Scientist: The target is an inositol-phosphate phosphatase from Pentapetalae, possibly a single domain of it: MHLFTGVHGKGAFLNGKPIKVSSQSELVKSLLATEVGTKRDKSTVDATTNRINSLLFKVRSLRMTGSCALNLCGIACGRIDLFYLTGYGGPWDVAGGAVIVKEARGIIYDPSGKDFDITSQRVAASNPLLKEAFVEVLQQSE

The starting binder is an antibody Fv: VH: EVKLLESGPGLVQPSQTLSLTCTVSGFSLTKYDISWVRQPPGKGLEWIAAIDPKGDKEYNSALKSRLSINRDTSKSQVFLKMNSLQTEDTAIYFCTRSKDNDGFQYWGPGTMVTVSS VL: DIQMTQSPPSLSASLGDKVTITCQASQDVFLYFAWYQQKPGKAPRQLIRYARLRSLGTPSRFSGSGSGRDFSFSISNVASEDIASYYCLQTDSLSTFGAGTKLEIK

In silico complex, binder last:
């Protein structure tokens, strides 16, 4: 029974209790969540595996929970430190989670470090301490 | 190159209205917050007002009744008005930029405002 | 509004010393906290952002730590160019500066 809520300017909550993102500052100690999707063409699989390979040298561990919304909530409550995804279905997959992360005092951005665009099908999330290092690794794996 | 530059009247009399302009270049006002910070002579720094990328405004609660912040994004300008000036409003007034609550990395040089009869 | 208690109000140090300045916020501001150096007649210079990250061009002898309500700023190996006033800033809600600390070098 996990109810994540967030309202702009009112904070983020898990079952009515206030939550916030982690204060982790080191990439090598960070828990990373991502997903691999269902597309299996060679170029997609190669891109996904190259990215995972690069990340395994840089982070403590990798999680796949099965949903974009659950991963964003995991960021918001500090259970995971880093999240990225490319190829989500549409704005509905990220809209609620993005609000919850921001209200939990985290940040939402494009994996390239640019401003988040909900229509781009690209998202990353973390606390503010990890963004620069995370974006650097993500860009290197391209 | 990021630049901010304050301009204002220099000397004003008590009870008058202060009007300050911050002219920015090298970035868009639709992407960054602009804040005004003042410093009375020999005293510390005081944040007084901000305007965010959407045009939403915030004010120091002690000064709120006398302050108005506005902008013209097409001219890259932010405006501060302060009514009912008193001698204790004498200060250097700075404009500064922030994003994502990162604090104030880029500052203008400041403009001195003296409130005196 | 969030109140900031910065201490000490002044410090006197010898070259090469380590000095520490503290700030306490009246409520939890998480990591939204910064440290500034200001020399007379100049705009403040940001040294530390997000409580712990050195801003571009900040020498490594400057460091910040803390989260929540209690924050520290340290200068190791104090140099003559470090003569300045230092201010903390919370950036979580309506931004609030500490009262400042004046550093003097013998």

How does it sit, numbering each chain sequentially?

Colleague: The light chain makes most of the contact. Its Phe30 lies against target Lys20, Val21 and Arg105, while its Asp28 and Asp92 form salt bridges with Lys20 and Arg105, respectively. Light-chain Leu31, Tyr32, Tyr50, Arg52 and Leu53 gather around a helical patch at target Pro128 and Leu129. Light-chain Arg49 pairs with target Glu132, and heavy-chain Lys31 and Lys99 with target Asp115. These structures and all the changes in binding are computed, not measured.

Scientist: If we swap in heavy-chain Tyr32Arg + light-chain Arg52Leu, does the binder hold on any differently?

Colleague: Yes, it is predicted to hold on better, and this becomes the running best. Heavy-chain Tyr32 has no stable contact, whereas arginine forms a salt bridge with target Asp115. Heavy-chain Lys99 gives up its own bridge there, and heavy-chain Asp100 settles against target Ile107. Light-chain Leu52 loses the hydrogen bond to the target's Ser23 backbone but still meets Leu129. The new charge pair may help, though the two mutations can't be separated.

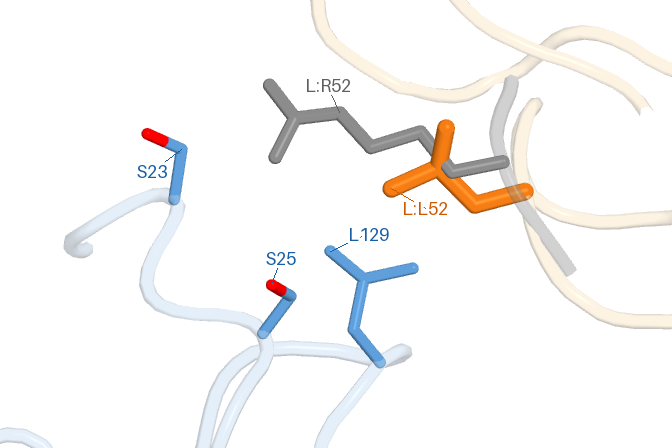
Light-chain Arg52Leu, with the old side chain gray, the new one orange, and target Ser23, Ser25 and Leu129 blue. Only one of the repeated predictions is pictured each time, with dashes for its possible hydrogen bonds; only those that persist from model to model count as bonds in the text.

Scientist: Is heavy-chain Arg32Tyr + Lys54Asp + Gln105Met predicted to be the better binder?

Colleague: No, it is predicted to be far worse. Restoring tyrosine removes the bridge to target Asp115, a plausible cost. The other two positions make no lasting contact before or after, but could matter through charge or loop shape.

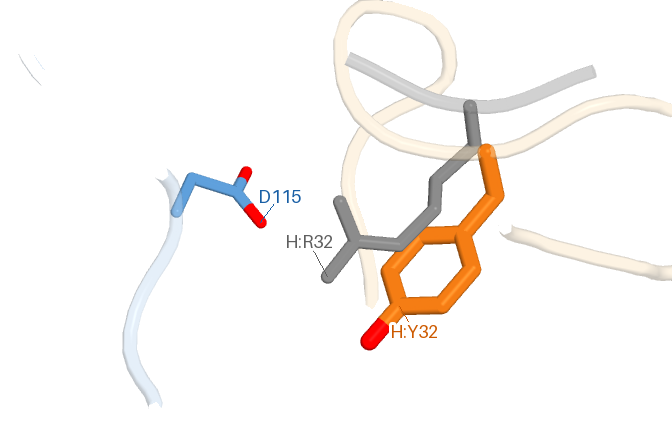
Heavy-chain Arg32Tyr beside target Asp115.

Scientist: Say what heavy-chain Asp56Glu + light-chain Tyr32Trp + Tyr50Phe does to the interaction.

Colleague: It loosens the predicted interaction greatly. The tryptophan still lies against target Arg105 and Pro128 but lacks tyrosine's hydrogen bond to the Arg105 backbone. Light-chain Phe50 keeps the Pro128 contact, and heavy-chain position 56 only grazes target His8 either way. Tryptophan's bulk may fit poorly, but the contacts don't settle the cause.

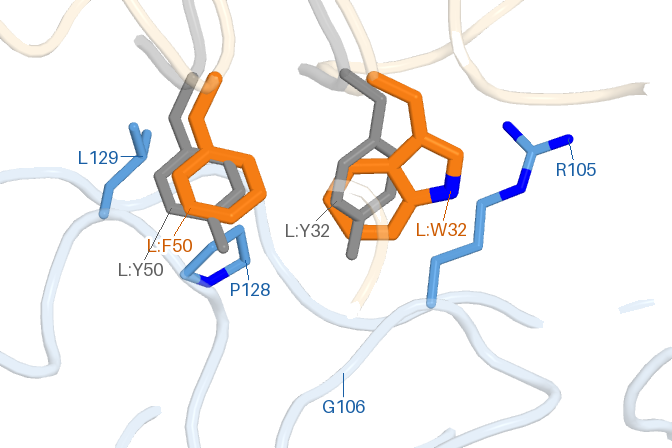
Light-chain Tyr32Trp + Tyr50Phe with target Arg105, Gly106, Pro128 and Leu129.

Scientist: Would heavy-chain Asp100Val + light-chain Leu53Phe + Asp92Glu outcompete the running best?

Colleague: No, it is expected to lose by a wide margin. The original residues meet target Ile107, Leu129 and Arg105, respectively, so three contact points change together. The variant can't be placed reliably on the target, leaving its contacts and the culprit unknown.

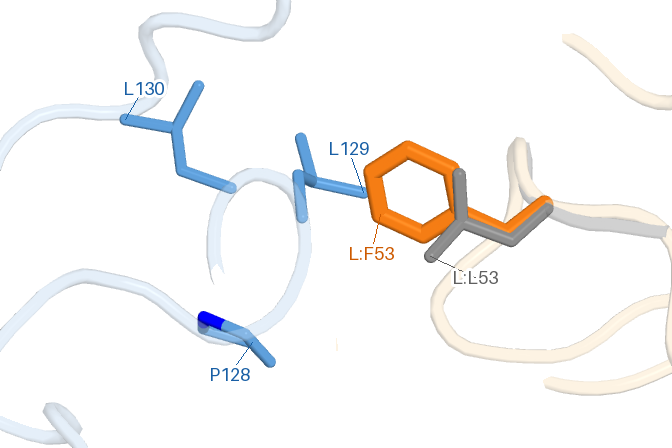
Light-chain Leu53Phe laid onto the earlier design's pose, near target Pro128, Leu129 and Leu130.

Scientist: With light-chain Asp28His + Leu53Ile swapped in, does the grip change?

Colleague: Yes, the modelled grip is much weaker. Histidine gives up aspartate's salt bridge and only brushes target Lys20, while isoleucine stays against Leu129. Light-chain Phe30 also loses target Lys20, and light-chain Tyr32 loses Pro128. Either the missing charge or the altered branching could be unsettling nearby packing.

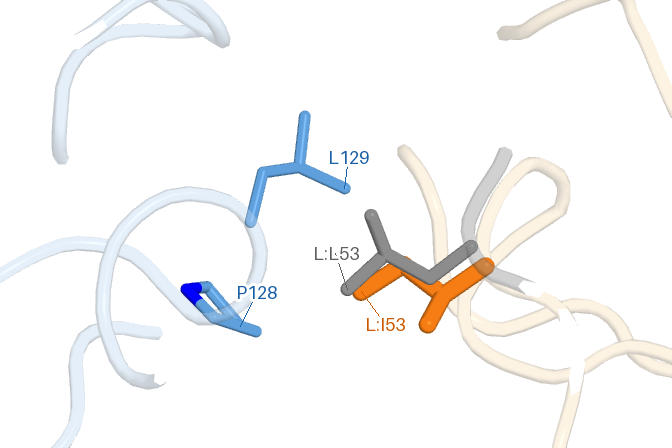
Light-chain Leu53Ile beside target Pro128 and Leu129.

Scientist: Is heavy-chain Arg32Tyr + Lys54Asp + light-chain Leu52Arg predicted to bind better?

Colleague: No, predicted worse. Light-chain Arg52 regains its hydrogen bond to the target's Ser23 backbone. Heavy-chain position 32 loses target Asp115, which pairs with heavy-chain Lys31 and Lys99 instead, and light-chain Asp28 gains a bridge to target Arg105. More salt bridges need not mean a better design. Arginine may be the better partner for Asp115, although Lys54Asp again clouds the comparison.

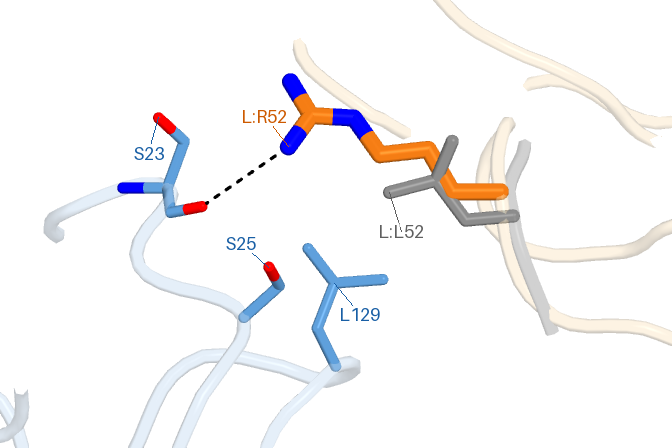
Light-chain Leu52Arg with target Ser23, Ser25 and Leu129.

Scientist: What does light-chain Tyr32Leu + Phe33Val do to the interaction?

Colleague: It tightens the predicted interaction, giving a new running best. Leucine keeps contact with target Arg105 but gives up Pro128 and the backbone hydrogen bond, so that bond appears dispensable. Neither residue at light-chain position 33 steadily touches the target. Elsewhere, heavy-chain Asp56 gains a hydrogen bond to target His8. The smaller pair may let the binder seat more comfortably.

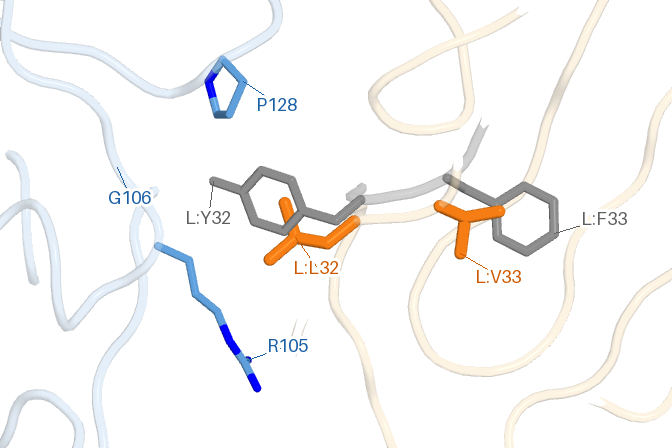
Light-chain Tyr32Leu + Phe33Val with target Arg105, Gly106 and Pro128.

Scientist: Would heavy-chain Asp33Thr + Asp56Thr beat the running best to the target?

Colleague: Plausibly not; they are predicted to be evenly matched, so the running best stays. Heavy-chain position 33 has no firm contact either way, and Thr56 trades the hydrogen bond to target His8 for a glancing touch, apparently at little net cost.

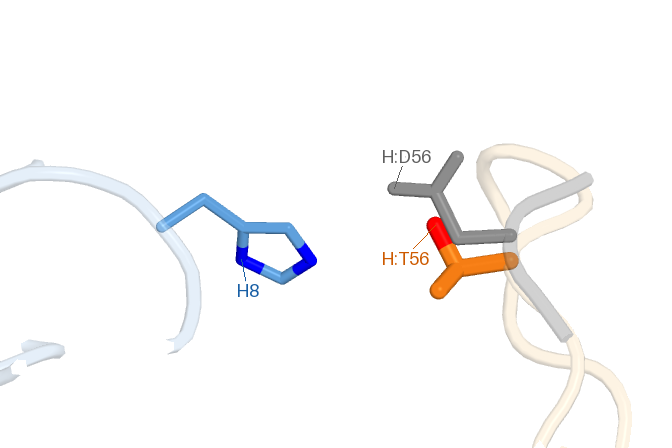
Heavy-chain Asp56Thr beside target His8.

Scientist: If we put in heavy-chain Asp52Arg + light-chain Leu52Ala, is the hold any different?

Colleague: Not really; the computed hold is about the same, and neither mutation is kept. The arginine loses a faint contact with target His8, the alanine doesn't reach Leu129, and light-chain Leu31 slips off target Ser23. Packing from light-chain position 52 therefore seems optional.

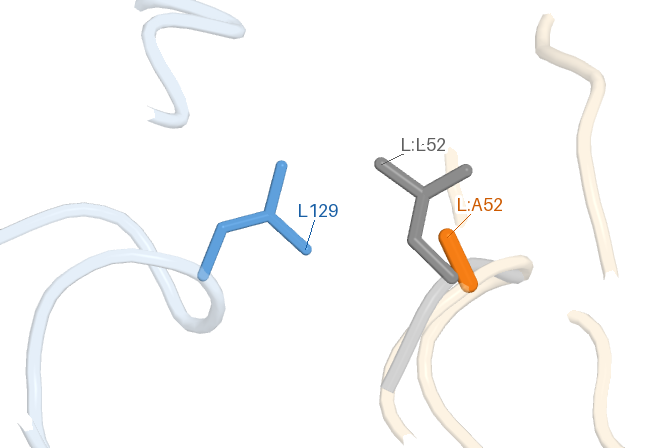
Light-chain Leu52Ala beside target Leu129.

Scientist: Is heavy-chain Arg32Lys + light-chain Phe30Leu the better binder in prediction?

Colleague: No, it is predicted to be much worse, with no trustworthy pose to inspect. In the running best, the arginine pairs with target Asp115 and the phenylalanine covers Lys20, Val21 and Arg105. The replacements preserve charge and hydrophobicity, so shape may matter at one or both sites.

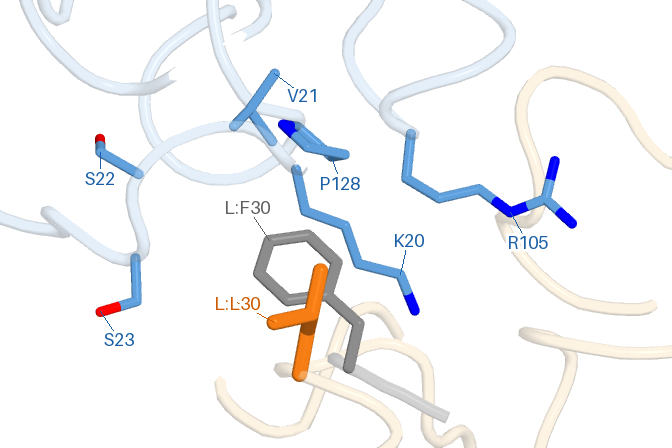
Light-chain Phe30Leu with target Lys20, Val21, Arg105 and nearby residues.

Scientist: Say how light-chain Arg49Tyr + Leu52Phe affects the interaction.

Colleague: It is predicted to loosen sharply. Beforehand, the framework arginine only skims target Glu132 and the leucine rests on Leu129. Two aromatic rings might crowd this area, but the variant's placement is too uncertain to tell.

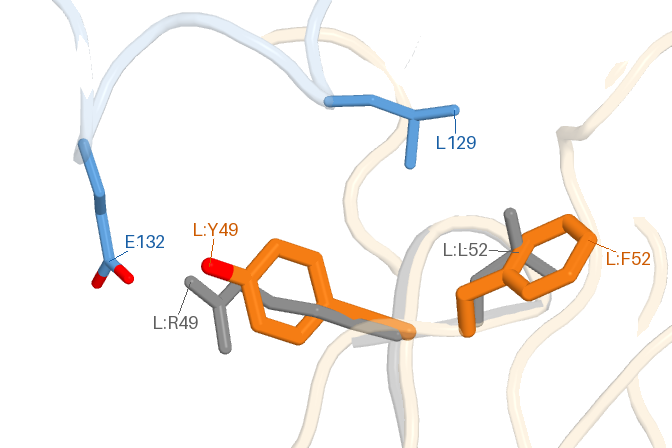
Light-chain Arg49Tyr + Leu52Phe with target Leu129 and Glu132.

Scientist: Would heavy-chain Asp52Asn + light-chain Tyr50Trp outcompete the running best?

Colleague: No, the prediction is that it would lose. Asparagine grazes target His8 as aspartate does, and tryptophan sits on Pro128 as tyrosine does. The contacts don't explain the drop.

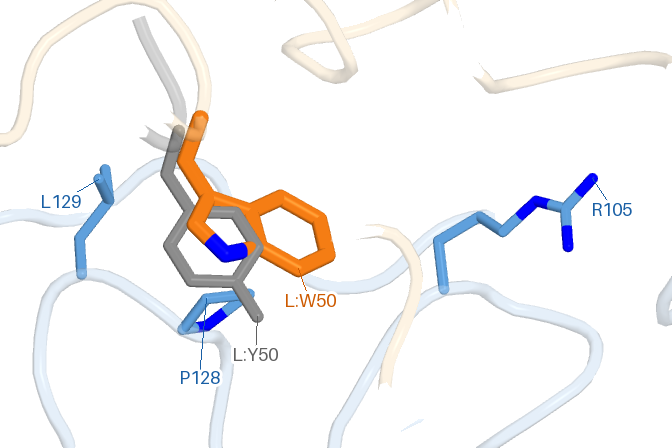
Light-chain Tyr50Trp with target Arg105, Pro128 and Leu129.

Scientist: Does swapping in heavy-chain Asp33Thr + Asp56Thr + light-chain Leu52Ser change the hold?

Colleague: Yes, it is modelled to hold on better and becomes the running best. Heavy-chain position 56 loses its hydrogen bond to target His8, but heavy-chain Asp52 picks one up. The serine only brushes target Leu129, where leucine packs. Since the two threonines alone make little difference, serine appears to tip the balance in their company. A small polar residue may suit that spot, though how it helps is unclear.

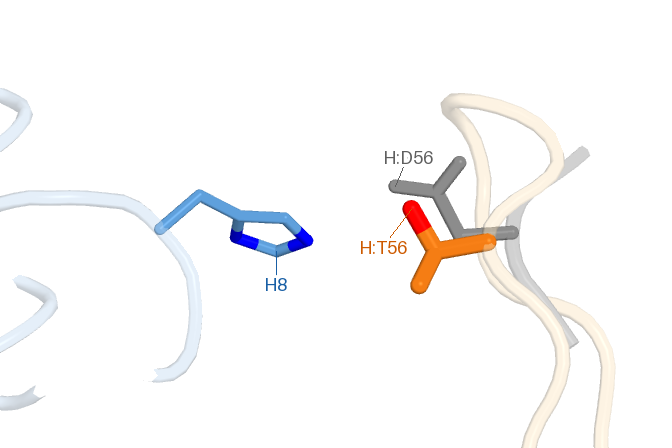
Heavy-chain Asp56Thr next to target His8.

Scientist: Is light-chain Phe30Ser + Asp92Glu predicted to be the stronger binder?

Colleague: No, predicted weaker. Glutamate preserves both the salt bridge and the backbone hydrogen bond with target Arg105. Serine, however, replaces the ring's packing against Val21 and Arg105 with a faint touch on Lys20, and light-chain Leu31 loses target Ser23. The missing ring is the likelier cause, though it isn't tested alone.

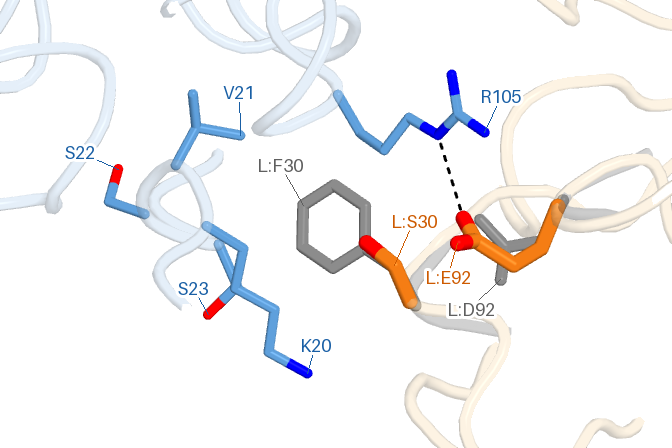
Light-chain Phe30Ser + Asp92Glu with target Lys20, Val21, Ser22, Ser23 and Arg105.

Scientist: Which design comes out best overall?

Colleague: The one carrying heavy-chain Tyr32Arg + Asp33Thr + Asp56Thr and light-chain Tyr32Leu + Phe33Val + Arg52Ser. It is predicted to bind far better than the start, with a confidently modelled interface.

Its sequence is: VH: EVKLLESGPGLVQPSQTLSLTCTVSGFSLTKRTISWVRQPPGKGLEWIAAIDPKGTKEYNSALKSRLSINRDTSKSQVFLKMNSLQTEDTAIYFCTRSKDNDGFQYWGPGTMVTVSS VL: DIQMTQSPPSLSASLGDKVTITCQASQDVFLLVAWYQQKPGKAPRQLIRYASLRSLGTPSRFSGSGSGRDFSFSISNVASEDIASYYCLQTDSLSTFGAGTKLEIK

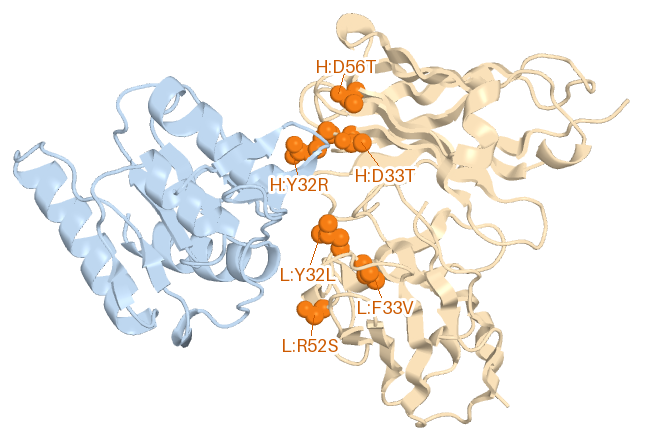
The whole final complex, with the target pale blue, the binder pale orange, and side chains that differ from the start as orange spheres.

Scientist: So what does this target want from a binder?

Colleague: The predictions favor surrounding target Arg105 with an aromatic ring at light-chain position 30, a compact hydrophobic leucine at 32 and an acidic aspartate at 92. The target's nonpolar Pro128 and Leu129 are covered by light-chain Tyr50, Leu31 and Leu53, with a small serine alongside at 52. On the heavy chain, they favor Arg32 pairing with target Asp115, Asp52 hydrogen-bonding to target His8, and Asp100 resting against target Ile107.

They disfavor designs that replace heavy-chain Arg32 or light-chain Phe30, or that put bulkier aromatics at light-chain positions 32, 50, 52 or 53. Those warnings come from combined mutations, so each is tentative for any single position.